# Substitutions in a minibinder against a Nitrospinota glutaredoxin

The starting design was an 89-residue minibinder directed at a glutaredoxin from Nitrospinota.

Target: MKSISLIYSSSCPNYKPTRQMLEEIGLAFIEINQDDLHEGCFGKNFSSPTVLVDNDIVIFGGETDSSEGACTTNLPDNEELRNLLSGLT

Starting design: GSYKILEVTVDLGPGFSVKELFEIARMVKREVKKKHPDVLMVVVKIQGNRMTIFIFIPKEEFDEKEAEKILKDARKILMKVAEEIKARQ

Predicted structure:
């Protein structure tokens, strides 16, 4: 069974539509609030939101060249994200 | 933080299923870690038919010449793995 993680920061509310999509598809996922992570944790390096599979495959977000707390700016087509997620079920 | 992140993107082109894209990502992670076992973590991003490899290196062990070699190897590994998966089709 593959694990799904949603990495987010509450300072970037644009994670909410992504969370809603995960909920609508019915996939179990773990929420990781970046505000609760220690400095040096790898999860701090990704934009909000980021969706990970098995903790090391990014399928949404994952922008790393922004300053800390950066919001995801390159929004993929929601159909693309749905297709990738459906392929996991 | 305490590490540097190396990044390389390859456009694989069309013709891979979702399962094949995830298999490529897993193989790439495994092969990059095998060739460069001192890297801290390898993360692969799937975006359509493009893949980006993120490689986390201890900041104190960062060397620009070695980083260039790691990125060159990672790109070659991704291209080789994608060709191998395509050959199975």
């Amino acid at each position: 069974m593959k694990s799904i993680s949603l990495i987010y920061s509450s300072s970037c509310p644009n994670y909410k539509p992504t969370r809603q999509m995960l909920e609508e598809i019915g996939l179990a996922f773990i929420e990781i609030n970046q505000d609760d992570l220690h400095e040096g944790c790898f999860g701090k390096n990704f934009s909000s939101p980021t969706v990970l599979v098995d903790n090391d495959i990014v399928i949404f977000g994952g922008e790393t060249d922004s300053s800390e707390g950066a919001c995801t700016t390159n929004l993929p087509d929601n159909e693309e994200l749905r297709n990738l997620l459906s392929g996991l079920t | 933080g305490s590490y540097k992140i190396l990044e390389v993107t390859v456009d694989l082109g069309p013709g891979f299923s979702v399962k094949e894209l995830f298999e490529i990502a897993r193989m790439v992670k495994r092969e990059v870690k095998k060739k460069h076992p001192d890297v801290l973590m390898v993360v692969v991003k799937i975006q359509g038919n493009r893949m980006t490899i993120f490689i986390f290196i201890p900041k104190e062990e960062f060397d620009e010449k070695e980083a260039e070699k790691i990125l060159k190897d990672a790109r070659k590994i991704l291209m080789k793995v994608a060709e191998e998966i395509k050959a199975r089709q």

All structures and effects on binding described here came from computed models of the complex, not from experiment.

The binder's second strand paired with the target's sheet, with V44 and I46 forming backbone hydrogen bonds to target D56 and V58. On one side, the binder's first helix set V18, F22 and A25 against a hydrophobic patch comprising target V53, I57, I59, L84 and L88. On the other, binder Y3, I5, M41 and F56 gathered around target F42 and N45. Each design was compared with the parent sequence, the best found up to that point.

## 1. Y3→S, A25→L, F56→M

Y3, on the first strand, and F56, on the third, both lay against target F42 and N45, while helical A25 touched target I57. The design ranked far lower, and no reliable binding pose emerged. Removing both rings may have undermined that patch, although crowding by L25 could also have contributed.

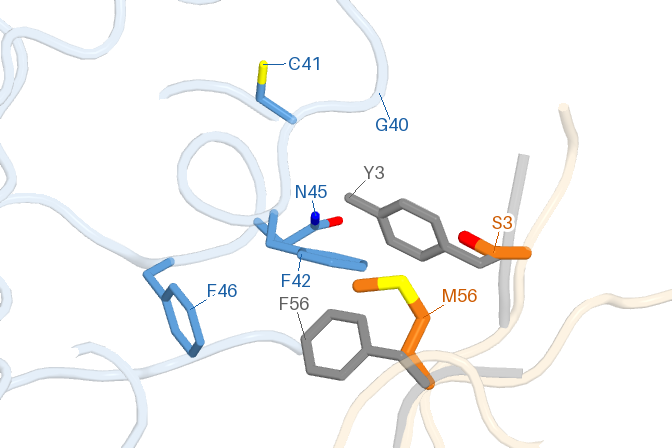
Y3→S and F56→M overlaid on the parent pose near target F42 and N45, with old side chains gray, new ones orange and target residues blue. Here and below, any dashes link polar atoms that lie close in one sampled model; a bond that most other predictions lack is treated as absent in the text.

## 2. M41→K, F54→M

M41, on the second strand, contacted target F42, and F54, on the third, contacted target T64. The pair was predicted to improve binding and became the parent sequence. K41 retained the F42 contact and hydrogen-bonded to the backbone of target N55, while M54 reached target F46 and V58. Lysine's hydrocarbon stem and polar tip plausibly suited this site, but neither substitution was tested alone.

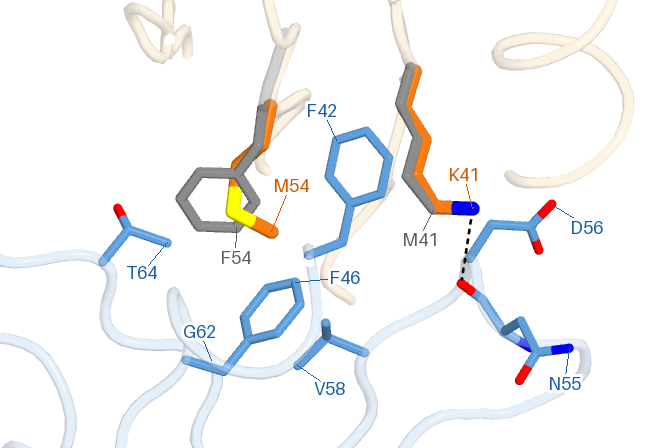
M41→K and F54→M beside target F42, F46, N55 and V58.

## 3. F22→E, R26→L, V44→P

F22 occupied the hydrophobic patch, R26 formed a salt bridge with target D54, and V44 paired with the target strand. A large predicted loss followed. E22 left the patch for target K2, L26 exchanged the salt bridge for contact with target I57, and P44, lacking an amide hydrogen, lost the backbone bond to target D56. Both packing and strand pairing probably suffered.

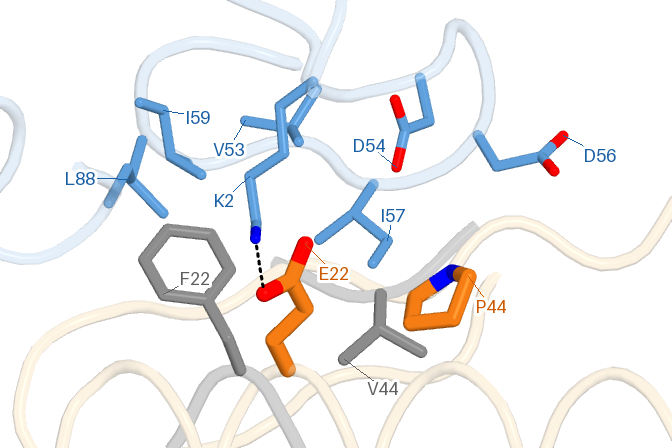
F22→E and V44→P near target K2, D56, I57 and I59.

## 4. I5→V, M54→A

I5, on the first strand, touched target N45 and T64, and M54 rested on target F46 and V58. Shortening both was predicted to impair binding severely. V5 made no persistent contact and A54 only grazed target E63, suggesting that together they left this part of the interface underfilled.

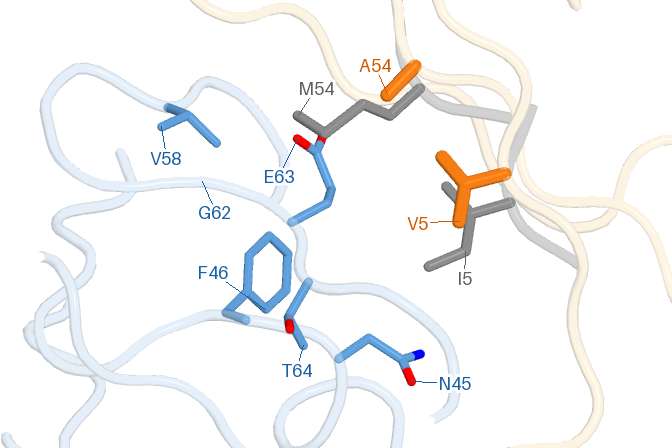
M54→A and I5→V facing target N45, F46, V58 and T64.

## 5. I5→L, V44→F

I5 spanned target N45 and T64, whereas V44 engaged the target through its backbone. This design ranked lower. L5 kept only T64, and F44 preserved the strand pairing without adding side-chain contacts. Binder V18 also lost target L84, so the altered shapes may have disturbed the fit nearby.

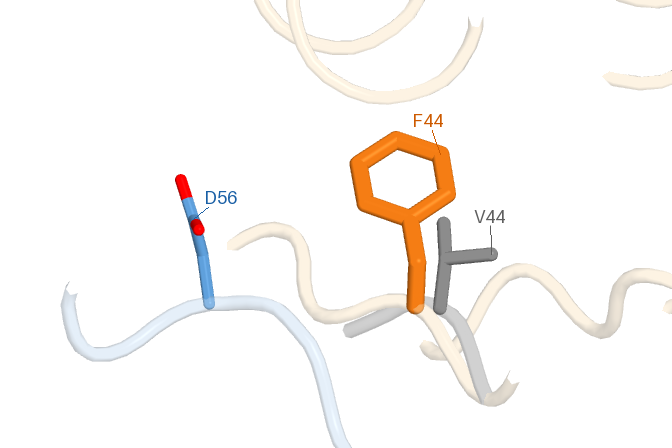
V44→F opposite target D56.

## 6. Y3→F, L21→K, K29→I

Y3 lay on target G40 and F42. In the first helix, L21 had no stable target contact and K29 formed a salt bridge with target D56. The result was a predicted gain, and the design became the parent sequence. F3 covered target G40, F42 and N45, K21 brushed target E80, and I29 still contacted D56. Binder F22 additionally reached target L84. Better packing may have outweighed the lost salt bridge, though the individual contributions were unresolved.

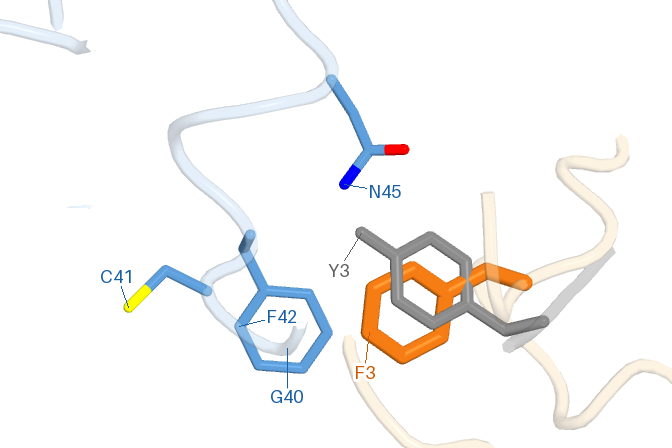
Y3→F against target G40, F42 and N45.

## 7. I5→V, F22→L, M54→E

I5 contacted target N45 and T64, F22 filled the hydrophobic patch, and M54 now only skimmed target V58, G62 and T64. The ranking was essentially unchanged, and the parent sequence was retained. V5 and E54 made no lasting contacts, and L22 lost target I59 and L84. The binder shifted, however, and a new salt bridge from K41 to target E63 may have helped to compensate.

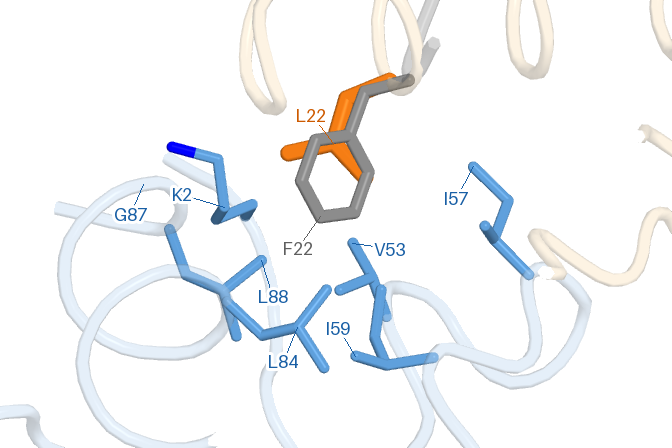
F22→L among target V53, I57, I59, L84 and L88.

## 8. F3→E, Q47→K

F3 covered target G40, F42 and N45, while Q47, on the second strand, lightly touched target N74 and P76. The design ranked much lower. Neither new residue held a target contact, and neighboring I5 also disengaged. A carboxylate was probably a poor replacement for a hydrophobic group beside F42.

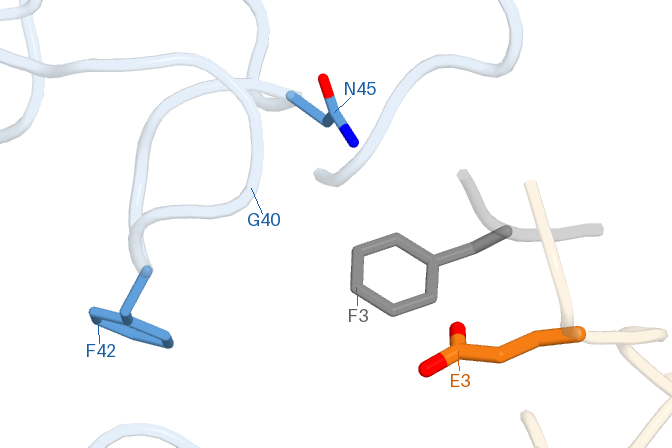
F3→E near target G40, F42 and N45.

## 9. K19→E, R26→M, K41→Q

Helical K19 had no regular target partner, R26 paired with target D54, and K41 engaged target F42 and N55. Predicted binding was greatly impaired, with no dependable pose. All three substitutions removed positive charge, which may have mattered collectively against a surface bearing target D54, D56 and E63.

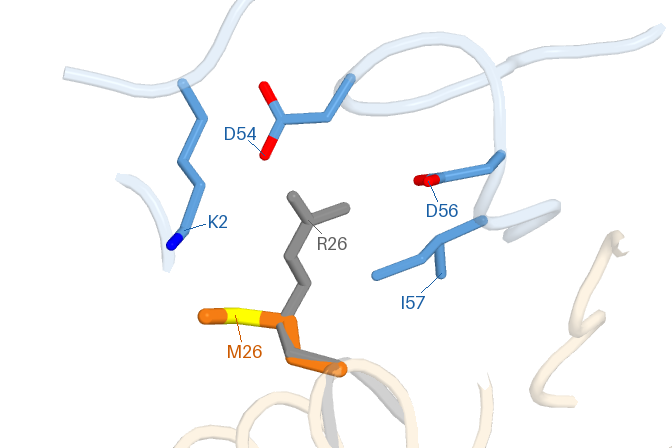
R26→M overlaid on the parent pose near target D54, D56 and I57.

## 10. F22→L, K45→E

F22 sat in the hydrophobic patch, and K45, on the pairing strand, lay along target V58. The combination gave a predicted loss. L22 retained only target I57 and L88. E45 hydrogen-bonded to the backbone of target E63 but approached its negative charge. Because L22 had been tolerated in design 7, this repulsion was a plausible contributor.

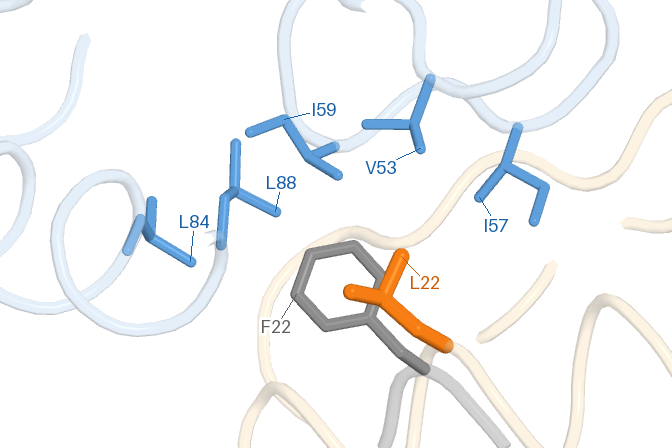
F22→L beside target I57, I59 and L88.

## 11. R26→K, V43→I, I46→F

R26 paired with target D54. On the second strand, V43 touched target F46 and D56, and I46 touched target I57 and L84. The design ranked below the parent sequence. K26 bridged to both aspartates, but I43 traded target F46 for F42, and binder F46 traded L84 for I59. The larger strand residues may have unsettled the fit, as binder F3 also lost target F42.

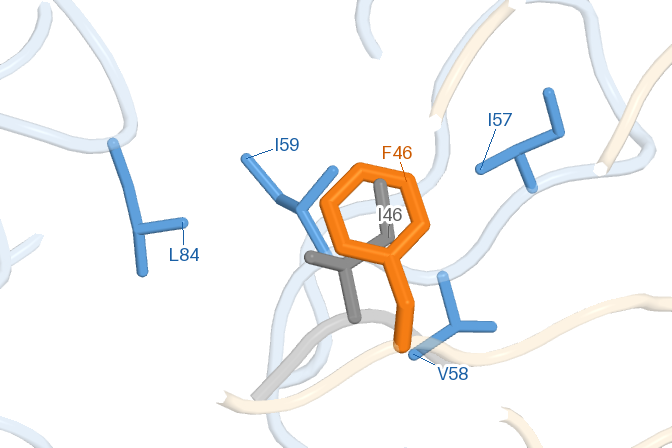
I46→F near target I57, I59 and L84.

## 12. F3→L, I5→M, V43→F

F3 and I5 together covered target G40, F42, N45 and T64, and V43 met target F46 and D56. No appreciable change in binding was predicted, so the parent sequence stood. L3 kept only F42 and M5 only T64, while F43 spread across target F42, F46, L52, D56 and V58. The new ring possibly offset the losses on the first strand.

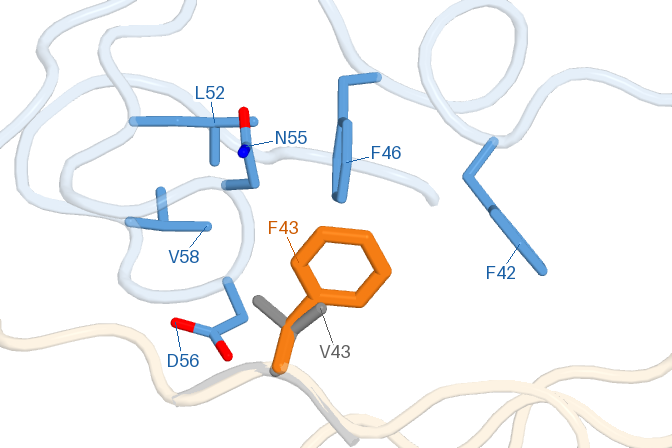
V43→F among target F42, F46, L52, D56 and V58.

## 13. S2→G, L40→V

S2, near the N-terminus, grazed target E39 and G40, and L40, on the second strand, touched target F42. The design ranked level with the parent sequence and was not carried forward. Both new residues lost contact with the target, suggesting that these positions were peripheral.

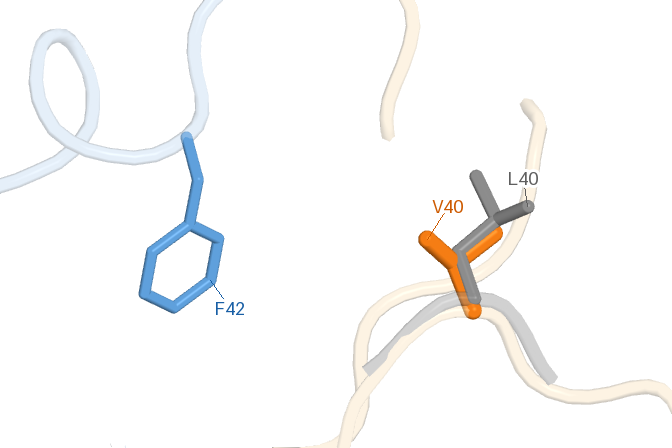
L40→V near target F42.

## 14. E7→R, K21→M, R26→L

E7, on the first strand, hydrogen-bonded to target T64, K21 lightly contacted target E80, and R26 paired with target D54. These substitutions were predicted to impair binding. R7 kept the hydrogen bond, M21 disengaged, and L26 moved onto target I57. Binder V18 and F22 lost target N83 and L84, respectively, so looser helix packing may have compounded the loss of the salt bridge.

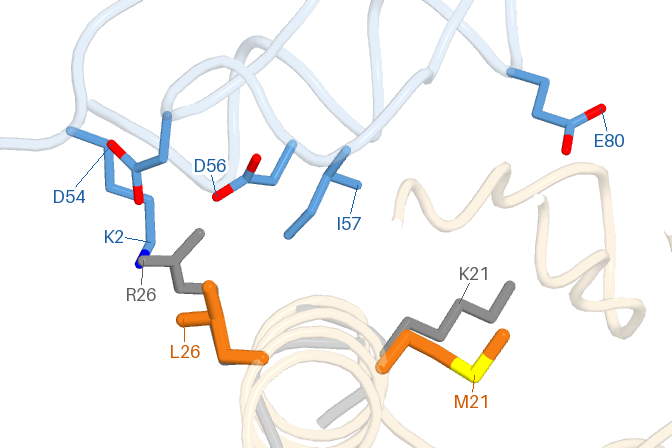
R26→L and K21→M near target D54, I57 and E80.

## 15. K41→W, V43→N, Q47→V

K41 engaged target F42 and N55, V43 rested on target F46 and D56, and Q47 skirted target N74 and P76. The predicted loss was large. W41 contacted target C41 and F42 without the N55 bond, N43 bonded to the D56 backbone but left F46, and V47 made no sustained contact. A polar amide was probably ill suited to the aromatic surface facing position 43.

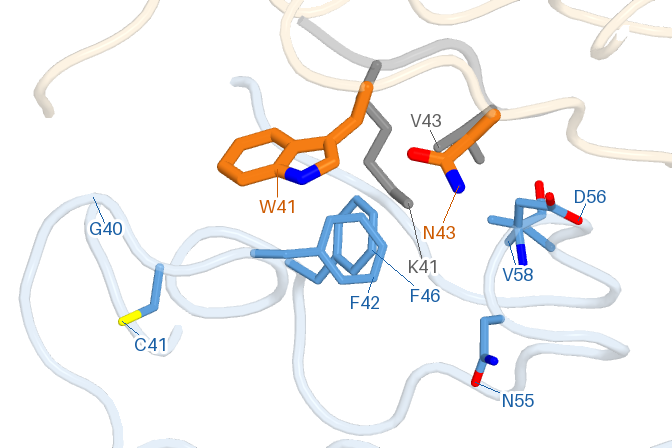
V43→N and K41→W beside target F42, F46, N55 and D56.

## 16. K41→A, V43→A, K45→A

These side chains lined one face of the pairing strand, contacting target F42, F46, N55, D56 and V58. Their truncation ranked far lower and left the pose undetermined. Although alanine can still form backbone hydrogen bonds, these were apparently insufficient without the accompanying packing and positive charge.

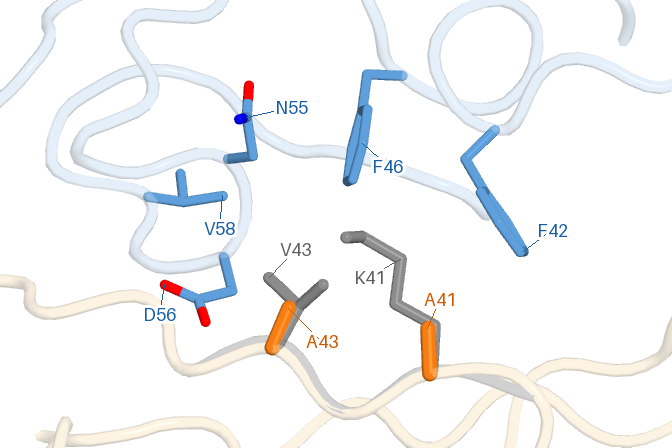
K41→A and V43→A overlaid on the parent pose near target F42, F46, N55 and D56.

## 17. F3→I, R26→E, K69→R

F3 lay on target G40, F42 and N45, R26 paired with target D54, and K69, in the second helix, had no consistent target contact. Predicted binding stayed about the same, leaving the parent sequence in place. I3 only brushed G40 and N45, and R69 remained unengaged. E26 formed a salt bridge with target K2, perhaps balancing its proximity to D54. The contacts did not explain why reduced packing at position 3 was tolerated.

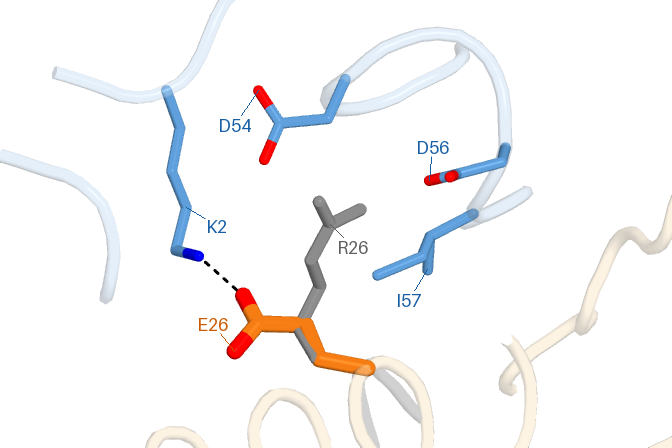
R26→E between target K2 and D54.

## Final design and target preferences

Design 6 was the best overall, carrying Y3→F, L21→K, K29→I, M41→K and F54→M. It ranked far higher than the starting design, and its interface was predicted with confidence.

Final design: GSFKILEVTVDLGPGFSVKEKFEIARMVIREVKKKHPDVLKVVVKIQGNRMTIMIFIPKEEFDEKEAEKILKDARKILMKVAEEIKARQ

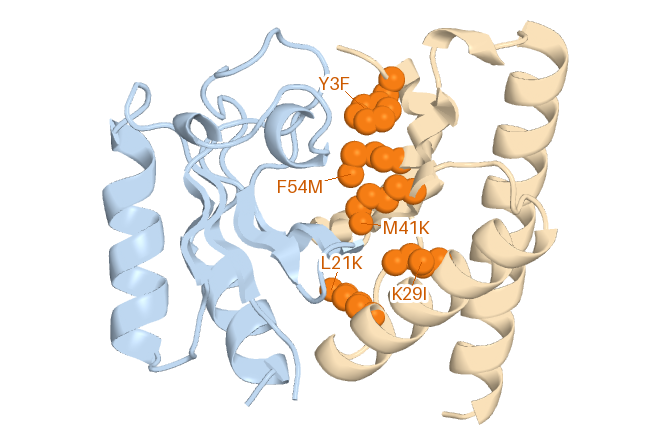
The final complex, with the target pale blue, the binder pale orange and the substituted side chains as orange spheres.

The predictions favored a binder that paired V44 and I46 with the backbone of target D56 and V58 and packed on both sides of that strand. Toward target I57, I59 and L88, position 22 suited phenylalanine, or leucine in one context, supported by V18, A25 and I46. Toward target F42, N45 and F46, hydrophobic residues were preferred: phenylalanine, leucine or isoleucine at 3, valine or phenylalanine at 43, and the original I5 and F56. Lysine was favored at 41 and 45, near the target's acidic residues, while position 26 fared best with a charged side chain able to reach target D54 or K2.

The predictions disfavored proline in the pairing strand, truncation of its side chains, polar residues at 3, 22 or 43, and negative charge at 45. Because substitutions were always made in combination, these preferences remained inferences.